Mutating a nanobody against a DUF2283 domain

The target was a DUF2283 domain-containing protein from Lactobacillaceae, with this sequence: MDLFKYSGKVKIEFVDGSRPLTGTVFGYTAPGDSDDNVQELDLKDVDDPKLTGVINITEPEIKSVTQL

The starting nanobody, numbered sequentially along its chain, was: EVQLVESGGGLVQAGGSLRLSCAASGSISNIEAIGWYRQAPGKQRVVVASITSGGIIDYSNSVKGRFTISRDNAKNTVYLQMNSLKPEDTAVYYCWLRLPNRRSYWGQGTQVTVSS

Predicted complex (target, then binder):
């Protein structure tokens, strides 16, 4: 899944069935720039009150991304 | 700080079995999910099996009935029993866990090679 194409508000569904997140794309990390050699997406202003600050998500955790 | 160490990979003939182990250490509390992913040459890293904190176990369709995930909470260890191995199971296998605030950690991977 190519994460670089997403911007603005997105909805993310996860492979482990955890609560989907809606948030605003804050940053992108290419595989070559990550410690674990995976793409990463950073979200701000996420819709889960238990989550604070900028949330880092690795591409292998993602089931789907919906551009909002 | 969390560290994940995989072991148990290797070379095996088709139809054979391997058991992978992943030992988790460091500041571990409230694991929300733990599991195994794999990455075949030229492919993306994809889920193989996972266990949630609620005890829900899930397998990719390609491994159902052949692979079994289990964990030993006393040792912070997760296992993957791989039976009836096929050449298409050849990959680097990664242990993965998620802590609160969606903090994810990956092991360095262990190579599994299944020869025909």
């Amino acid at each position: 899944m190519d994460l670089f194409k997403y911007s603005g508000k997105v909805k993310i569904e996860f492979v482990d069935g955890s609560r989907p997140l809606t948030g605003t794309v804050f940053g992108y990390t290419a595989p070559g720039d990550s410690d674990d050699n995976v793409q990463e997406l950073d979200l701000k202003d996420v819709d889960d009150p238990k989550l604070t600050g900028v949330i880092n998500i690795t591409e292998p955790e993602i089931k789907s991304v919906t551009q909002l | 700080e969390v560290q994940l160490v995989e072991s148990g990979g290797g070379l095996v003939q088709a139809g054979g079995s391997l058991r992978l182990s992943c030992a988790a250490s460091g500041s571990i509390s409230n694991i929300e999910a733990i599991g195994w992913y794999r990455q075949a040459p030229g492919k993306q890293r994809v889920v193989v099996a996972s266990i949630t904190s609620g005890g829900i176990i899930d397998y990719s369709n390609s491994v159902k009935g052949r692979f079994t995930i289990s964990r030993d909470n006393a040792k912070n260890t997760v296992y993957l029993q791989m039976n009836s191995l096929k050449p298409e199971d050849t990959a680097v296998y990664y242990c993965w866990l998620r802590l609160p605030n969606r903090r994810s950690y990956w092991g360095q991977g262990t190579q599994v090679t299944v020869s025909s």

All the structures and outcomes here came from computed predictions, and none was measured.

We began with S to H at position 104, in the binder's CDR3, after which the interface was predicted to be far less stable. Serine had hydrogen-bonded to the target's E61, and histidine kept that bond and packed against E61 too. But the pose shifted: binder Y37, R45 and W96 lost their contacts with target P60, D36 and E61, respectively. The ring seemed to fit only at its neighbours' expense, and we kept the starting design as the parent sequence.

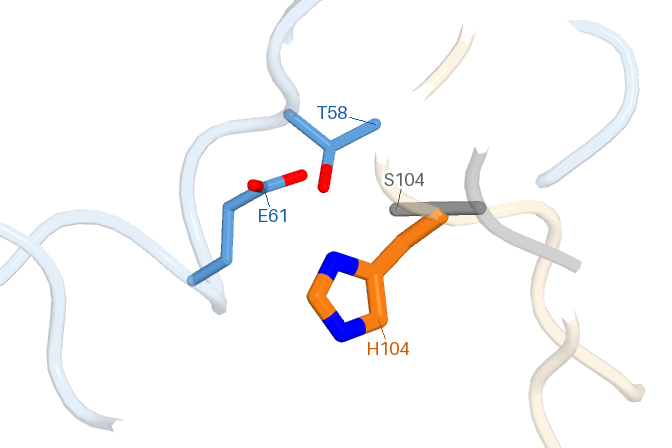
S to H at binder position 104, with the old side chain in gray, the new one in orange, and target T58 and E61 in blue. Dashes in these pictures mark polar contacts in a single prediction; only those that persist from model to model count as bonds in the text.

With S to P at position 104, predicted binding was sharply down against the parent sequence. The variant could not be placed reliably on the target. Proline has no hydroxyl to offer target E61 and also restricts the backbone, and either could have mattered.

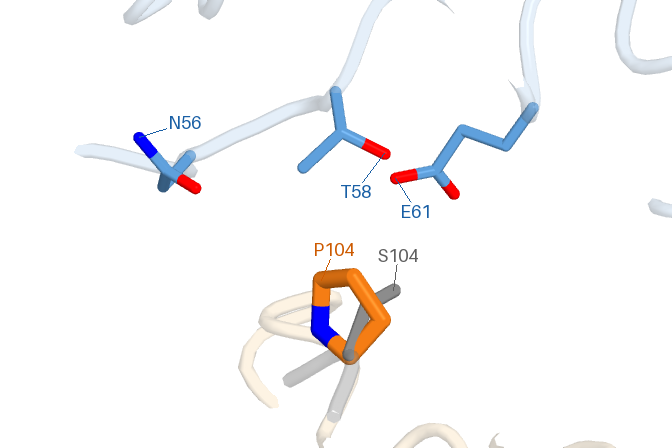
S to P at binder position 104, with target N56, T58 and E61.

With R to A at position 102, also in CDR3, the binder was expected to bind much less avidly. The arginine had packed against target F14, L51 and I55, hydrogen-bonded to S18 and formed a salt bridge with E61. A methyl group can supply little of that, and in this parent sequence the mutation left no dependable binding pose.

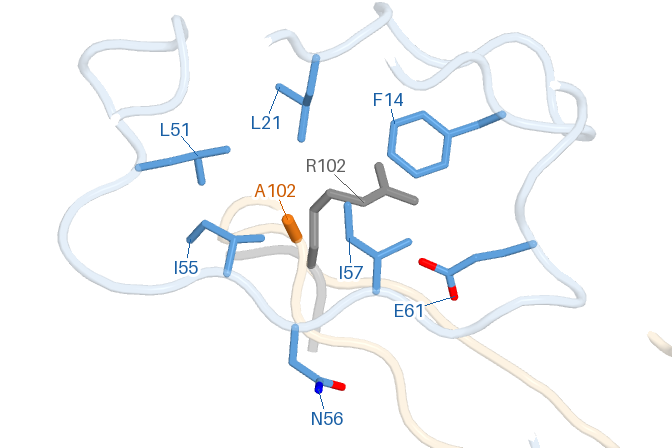
R to A at binder position 102, with target residues including F14, L51, I55 and E61.

Engineered into CDR1, A to Y at position 33 greatly loosened modelled binding. The alanine had only grazed target D16, and with tyrosine the arrangement of the complex became uncertain. A light contact need not mean spare room, and the ring may have been too large.

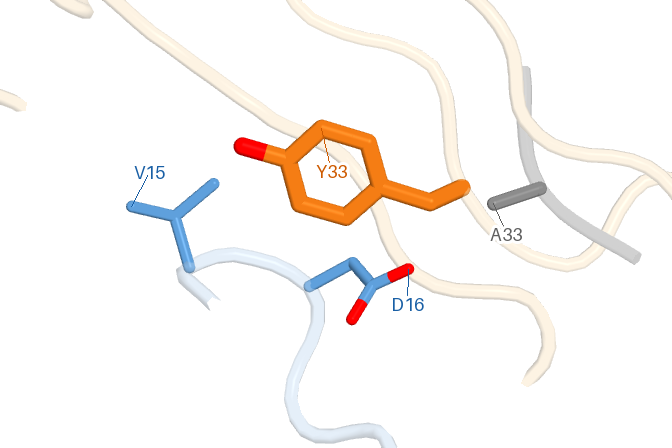
A to Y at binder position 33, with target V15 and D16.

Predicted affinity for the variant with R to Y at position 102 went down steeply. Tyrosine might in principle cover the hydrophobic target residues F14, L51 and I55, but it lacks arginine's flexibility and its charge for pairing with E61. No convincing complex emerged.

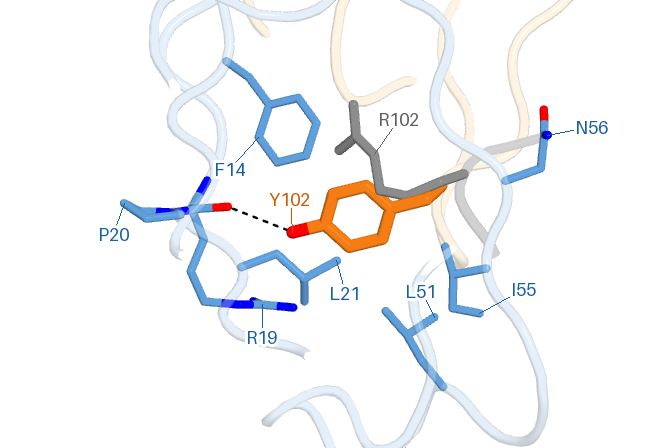
R to Y at binder position 102, with target residues including F14, L51 and I55.

Next came S to N at position 104, and predicted binding worsened greatly. Asparagine can donate a hydrogen bond, as serine did to target E61, yet this variant had no trustworthy pose. Polarity alone was apparently insufficient, perhaps because the amide is larger and reaches farther.

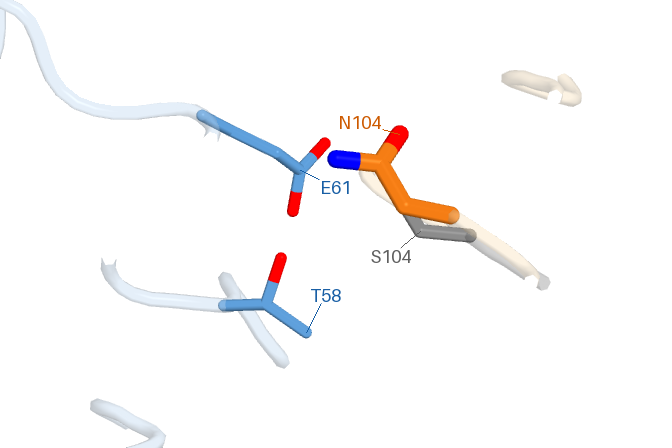
S to N at binder position 104, overlaid on the parent pose, with target T58 and E61.

After W to Y at position 96 together with R to G at position 102, the modelled interface was much less stable. Both lie in CDR3, where the tryptophan had packed against target E61 and the arginine had formed a salt bridge with it. Two partners of one glutamate changed at once, and the pose became unreliable. We could not apportion the loss between them.

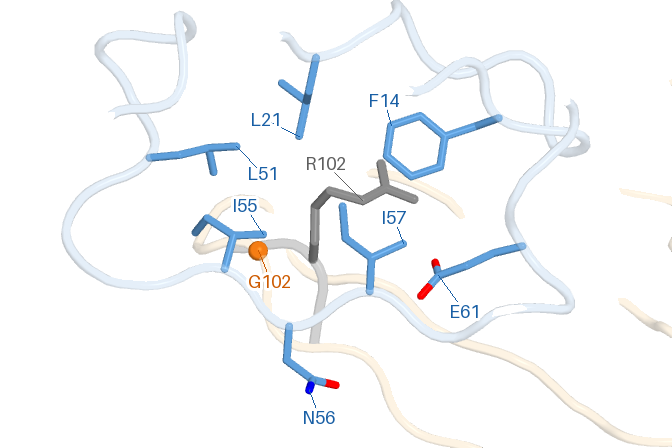
R to G at binder position 102, with target residues including F14, L51, I55 and E61.

For A to H at position 33 paired with S to G at position 104, computed binding was far below that of the parent sequence. The first mutation added bulk near target D16, while the second removed the hydroxyl that had bonded to target E61. Either might explain why no clear binding mode remained.

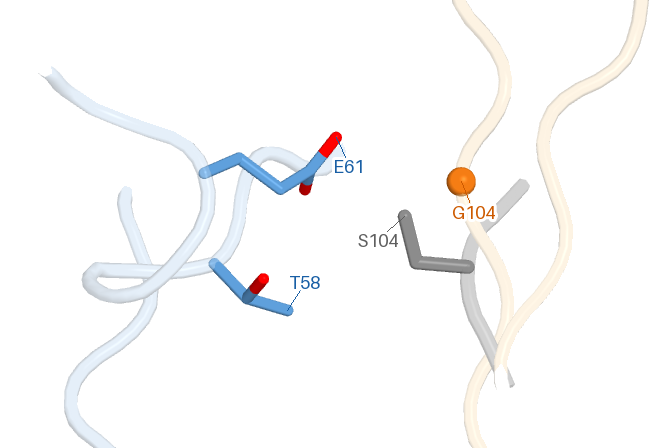
S to G at binder position 104, with target T58 and E61.

With S to F at position 104, the prediction was for much less avid binding. Phenylalanine replaced a small hydrogen-bond donor with a large nonpolar ring beside the charged target E61, and the model settled on no credible pose. Every variant so far had been set aside, so the parent sequence was still the starting design.

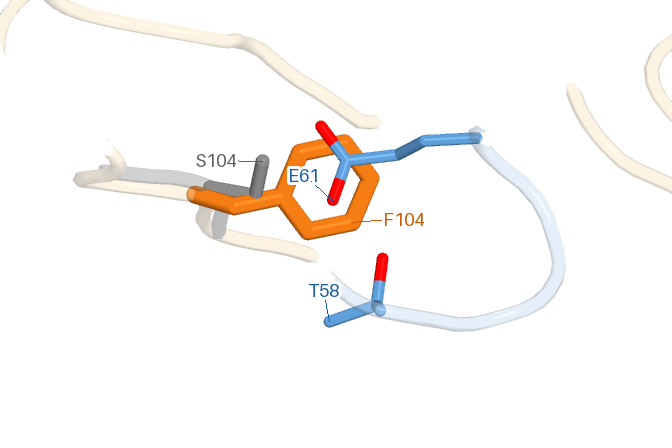
S to F at binder position 104, overlaid on the parent pose, with target T58 and E61.

Introduced into CDR2, D to T at position 58 tightened predicted binding by a large margin. Aspartate and threonine each merely brushed target V15, so the contacts did not explain the gain. Removing a negative charge near target D16 may have helped in this setting, but that was only a guess. This variant became the parent sequence.

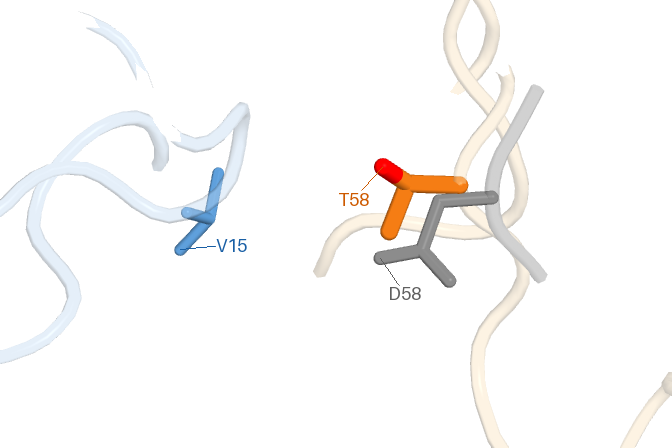
D to T at binder position 58, with target V15.

Predicted affinity for the variant with A to L at position 33 fell a long way. Where alanine had lightly touched target D16, leucine left the binder without a well-defined placement. Since an aliphatic side chain fared as poorly as tyrosine had, size looked like the common problem.

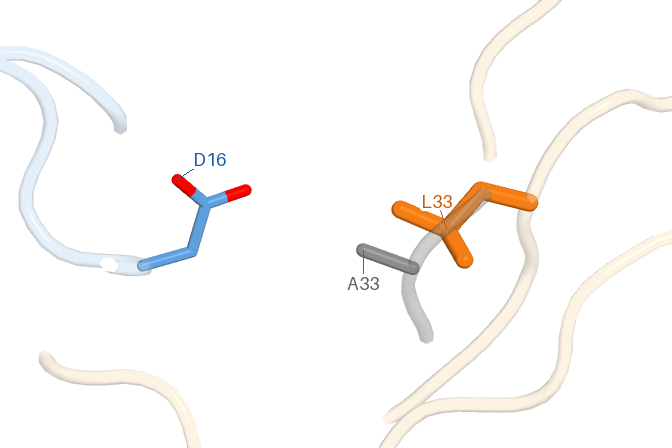
A to L at binder position 33, with target D16.

We then returned to R to A at position 102, now with threonine at binder position 58, and predicted binding held about level. Alanine still packed against target L51 and I55, while binder R98 picked up the packing with F14, the hydrogen bond to S18 and the salt bridge with E61. Binder N101 lost its hydrogen bond to the backbone of target T52. One arginine had apparently stood in for another, and a mutation that was costly in one background was tolerated in the next. With no clear gain, the parent sequence kept R102.

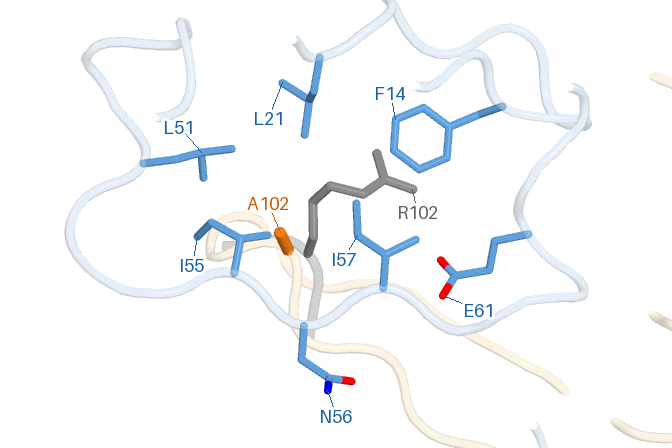
R to A at binder position 102, with target residues including F14, L51, I55 and E61.

The interface after A to Y at position 33 plus R to W at position 102 was predicted to be far less stable. Large rings replaced both the alanine near target D16 and the arginine that had reached E61, and no reliable pose was found. Tyrosine at 33 had already been damaging alone in the starting design, so we learned little about the tryptophan.

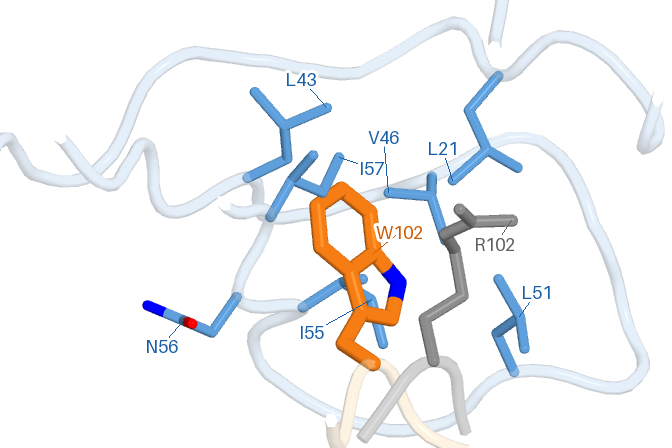
R to W at binder position 102, overlaid on the parent pose, with target residues including L21, L51 and I55.

With R to K at position 102, predicted binding was heavily down against the parent sequence, and the pose was uncertain. Lysine keeps the charge but lacks the flat guanidinium group with which arginine could engage both S18 and E61 of the target. As alanine had been tolerated, lost bonds could not be the whole story. Perhaps lysine filled the role poorly while also keeping binder R98 from taking it over.

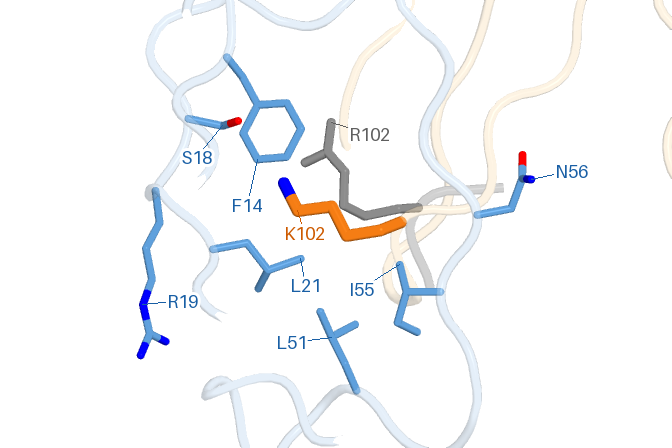
R to K at binder position 102, with target residues including F14, S18, L51 and I55.

With L to G at position 99 and R to A at position 102, both in CDR3, the binder was predicted to bind more avidly. Position 99 had no consistent target contact before or after, and of the arginine's contacts, A102 kept only the packing against target L51. Elsewhere, binder Y37 gained packing with target E61, binder T52 with target D16, and binder R98 with target F14. Alanine alone had been neutral, which pointed to the glycine, at least in this pairing. Its backbone freedom may have let the loop settle better. Both mutations joined T58 in the parent sequence.

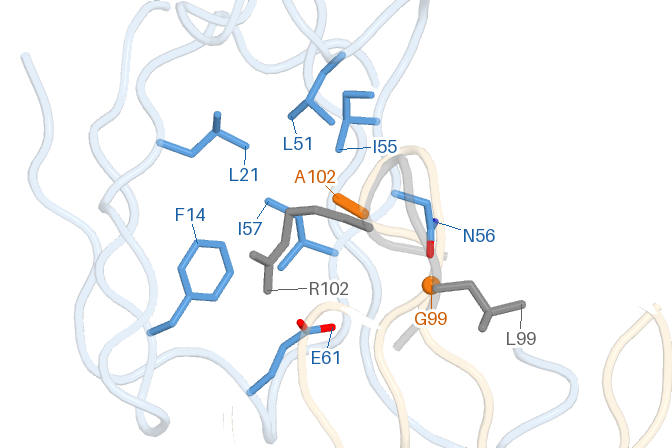
L to G at binder position 99 and R to A at 102, with target residues including F14, L51, I55 and E61.

Built into that parent sequence, T to D at position 58 with A to Y at position 102 greatly loosened modelled binding. Tyrosine touched more of the target than alanine had, packing against F14, L21, L51 and I55 and hydrogen-bonding to the backbone of R19. However, binder position 58 lost its faint contact with target D16, and binder T52 stopped packing against that residue. More contacts at one site did not make a better interface, though we could not single out either mutation. Neither was kept.

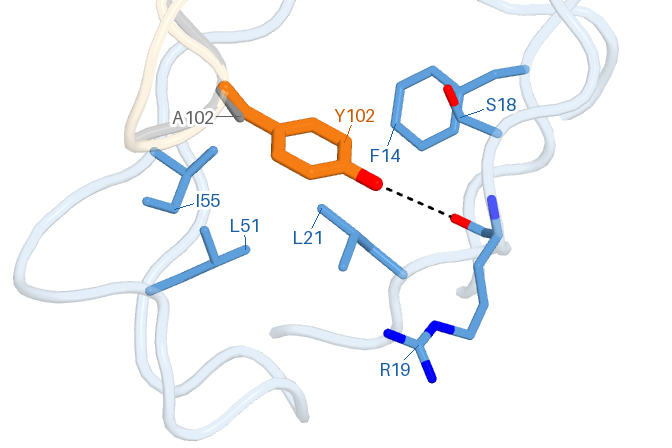
A to Y at binder position 102, with target residues including F14, R19, L21, L51 and I55.

Predicted affinity for the variant with R to Q at position 98, in CDR3, dropped sharply. This arginine had been forming salt bridges with target D16 and E61, hydrogen-bonding to S18 and packing against F14. Glutamine is shorter and neutral, and it gave no dependable pose. With binder R102 gone, R98 had probably become the main partner for those two acids.

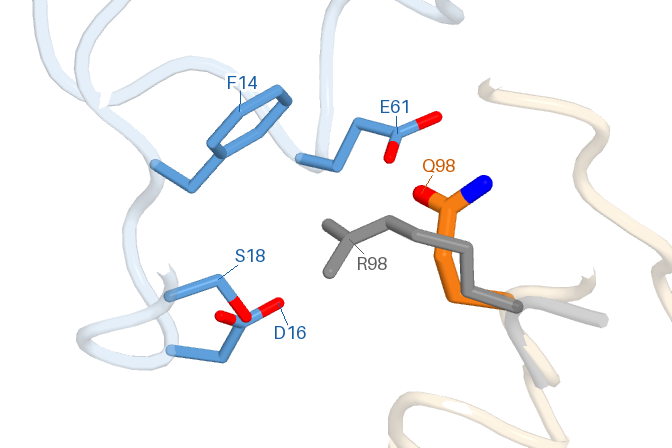
R to Q at binder position 98, overlaid on the parent pose, with target F14, D16, S18 and E61.

Then came T to N at position 58, and predicted binding held roughly steady. Threonine had skimmed target V15 and D16, whereas asparagine hydrogen-bonded to the backbone of V15. The new bond brought no clear benefit, possibly because it only replaced a bond to water. The parent sequence kept its threonine.

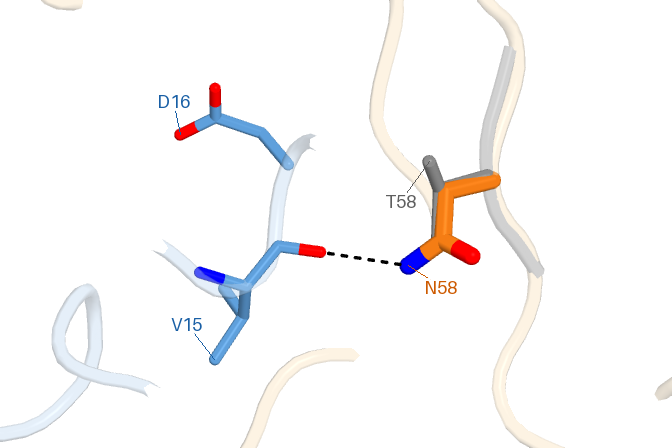
T to N at binder position 58, with target V15 and D16.

After I to S at position 56 with T to D at position 58, both in CDR2, the modelled interface was about as stable as before. Isoleucine had grazed target D16 and G17, while serine made no lasting contact, and the aspartate just touched target V15. So aspartate at 58 was not always harmful. The serine or the altered CDR3 may have offset it, but the contacts did not tell us, and the parent sequence stayed unchanged.

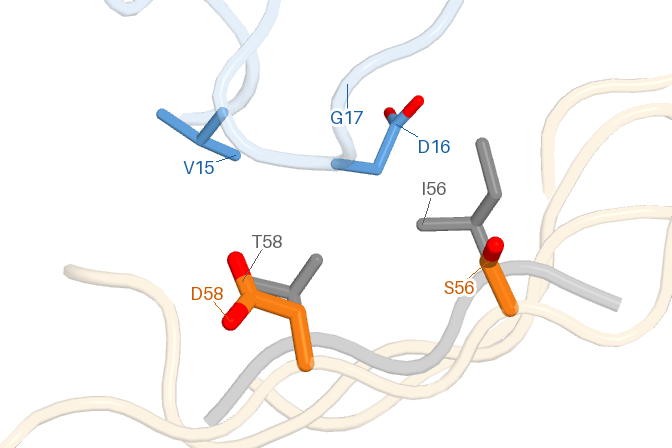
I to S at binder position 56 and T to D at 58, with target V15, D16 and G17.

The best design overall therefore carried D to T at position 58, L to G at position 99 and R to A at position 102. It was predicted to bind far better than the starting nanobody, with a confidently modelled interface.

Its sequence was: EVQLVESGGGLVQAGGSLRLSCAASGSISNIEAIGWYRQAPGKQRVVVASITSGGIITYSNSVKGRFTISRDNAKNTVYLQMNSLKPEDTAVYYCWLRGPNARSYWGQGTQVTVSS

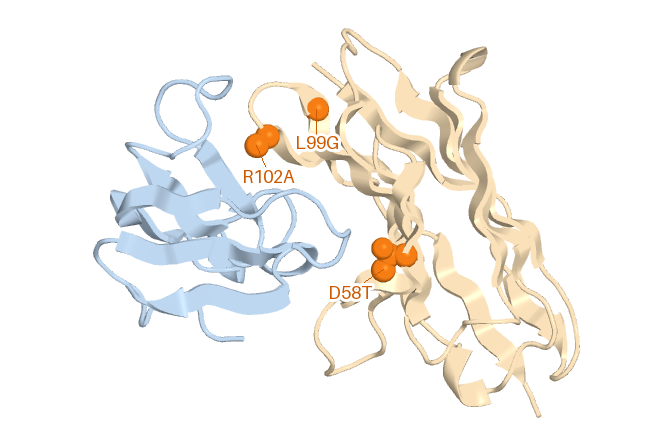
The final complex, with the target in pale blue, the binder in pale orange, and side chains that differ from the start as orange spheres.

So what did this target want from a binder? The predictions favored an arginine reaching its acidic D16 and E61 along with F14 and S18, a role filled in the end by binder R98. They also favored serine at binder position 104 to hydrogen-bond to E61. Around these, the binder's aromatic Y37, W96 and W106 packed over the target's short helix at P60 and E61. Binder Q44, R45 and N101 hydrogen-bonded to the target backbone at M1, D36 and T52, respectively. Of these supporting residues only W96 was mutated, and never alone, so their importance was inferred from the structure.

Elsewhere the predictions favored small side chains on the binder: alanine at 33, and glycine at 99 paired with alanine at 102, beside target L51. At binder position 58, neutral threonine or asparagine looked the safer choice, although aspartate was tolerated in one combination. The changes to avoid were added bulk at 33, replacing the serine at 104, losing the arginine at 98, and lysine or tyrosine at 102, even though the tyrosine could touch more of the target.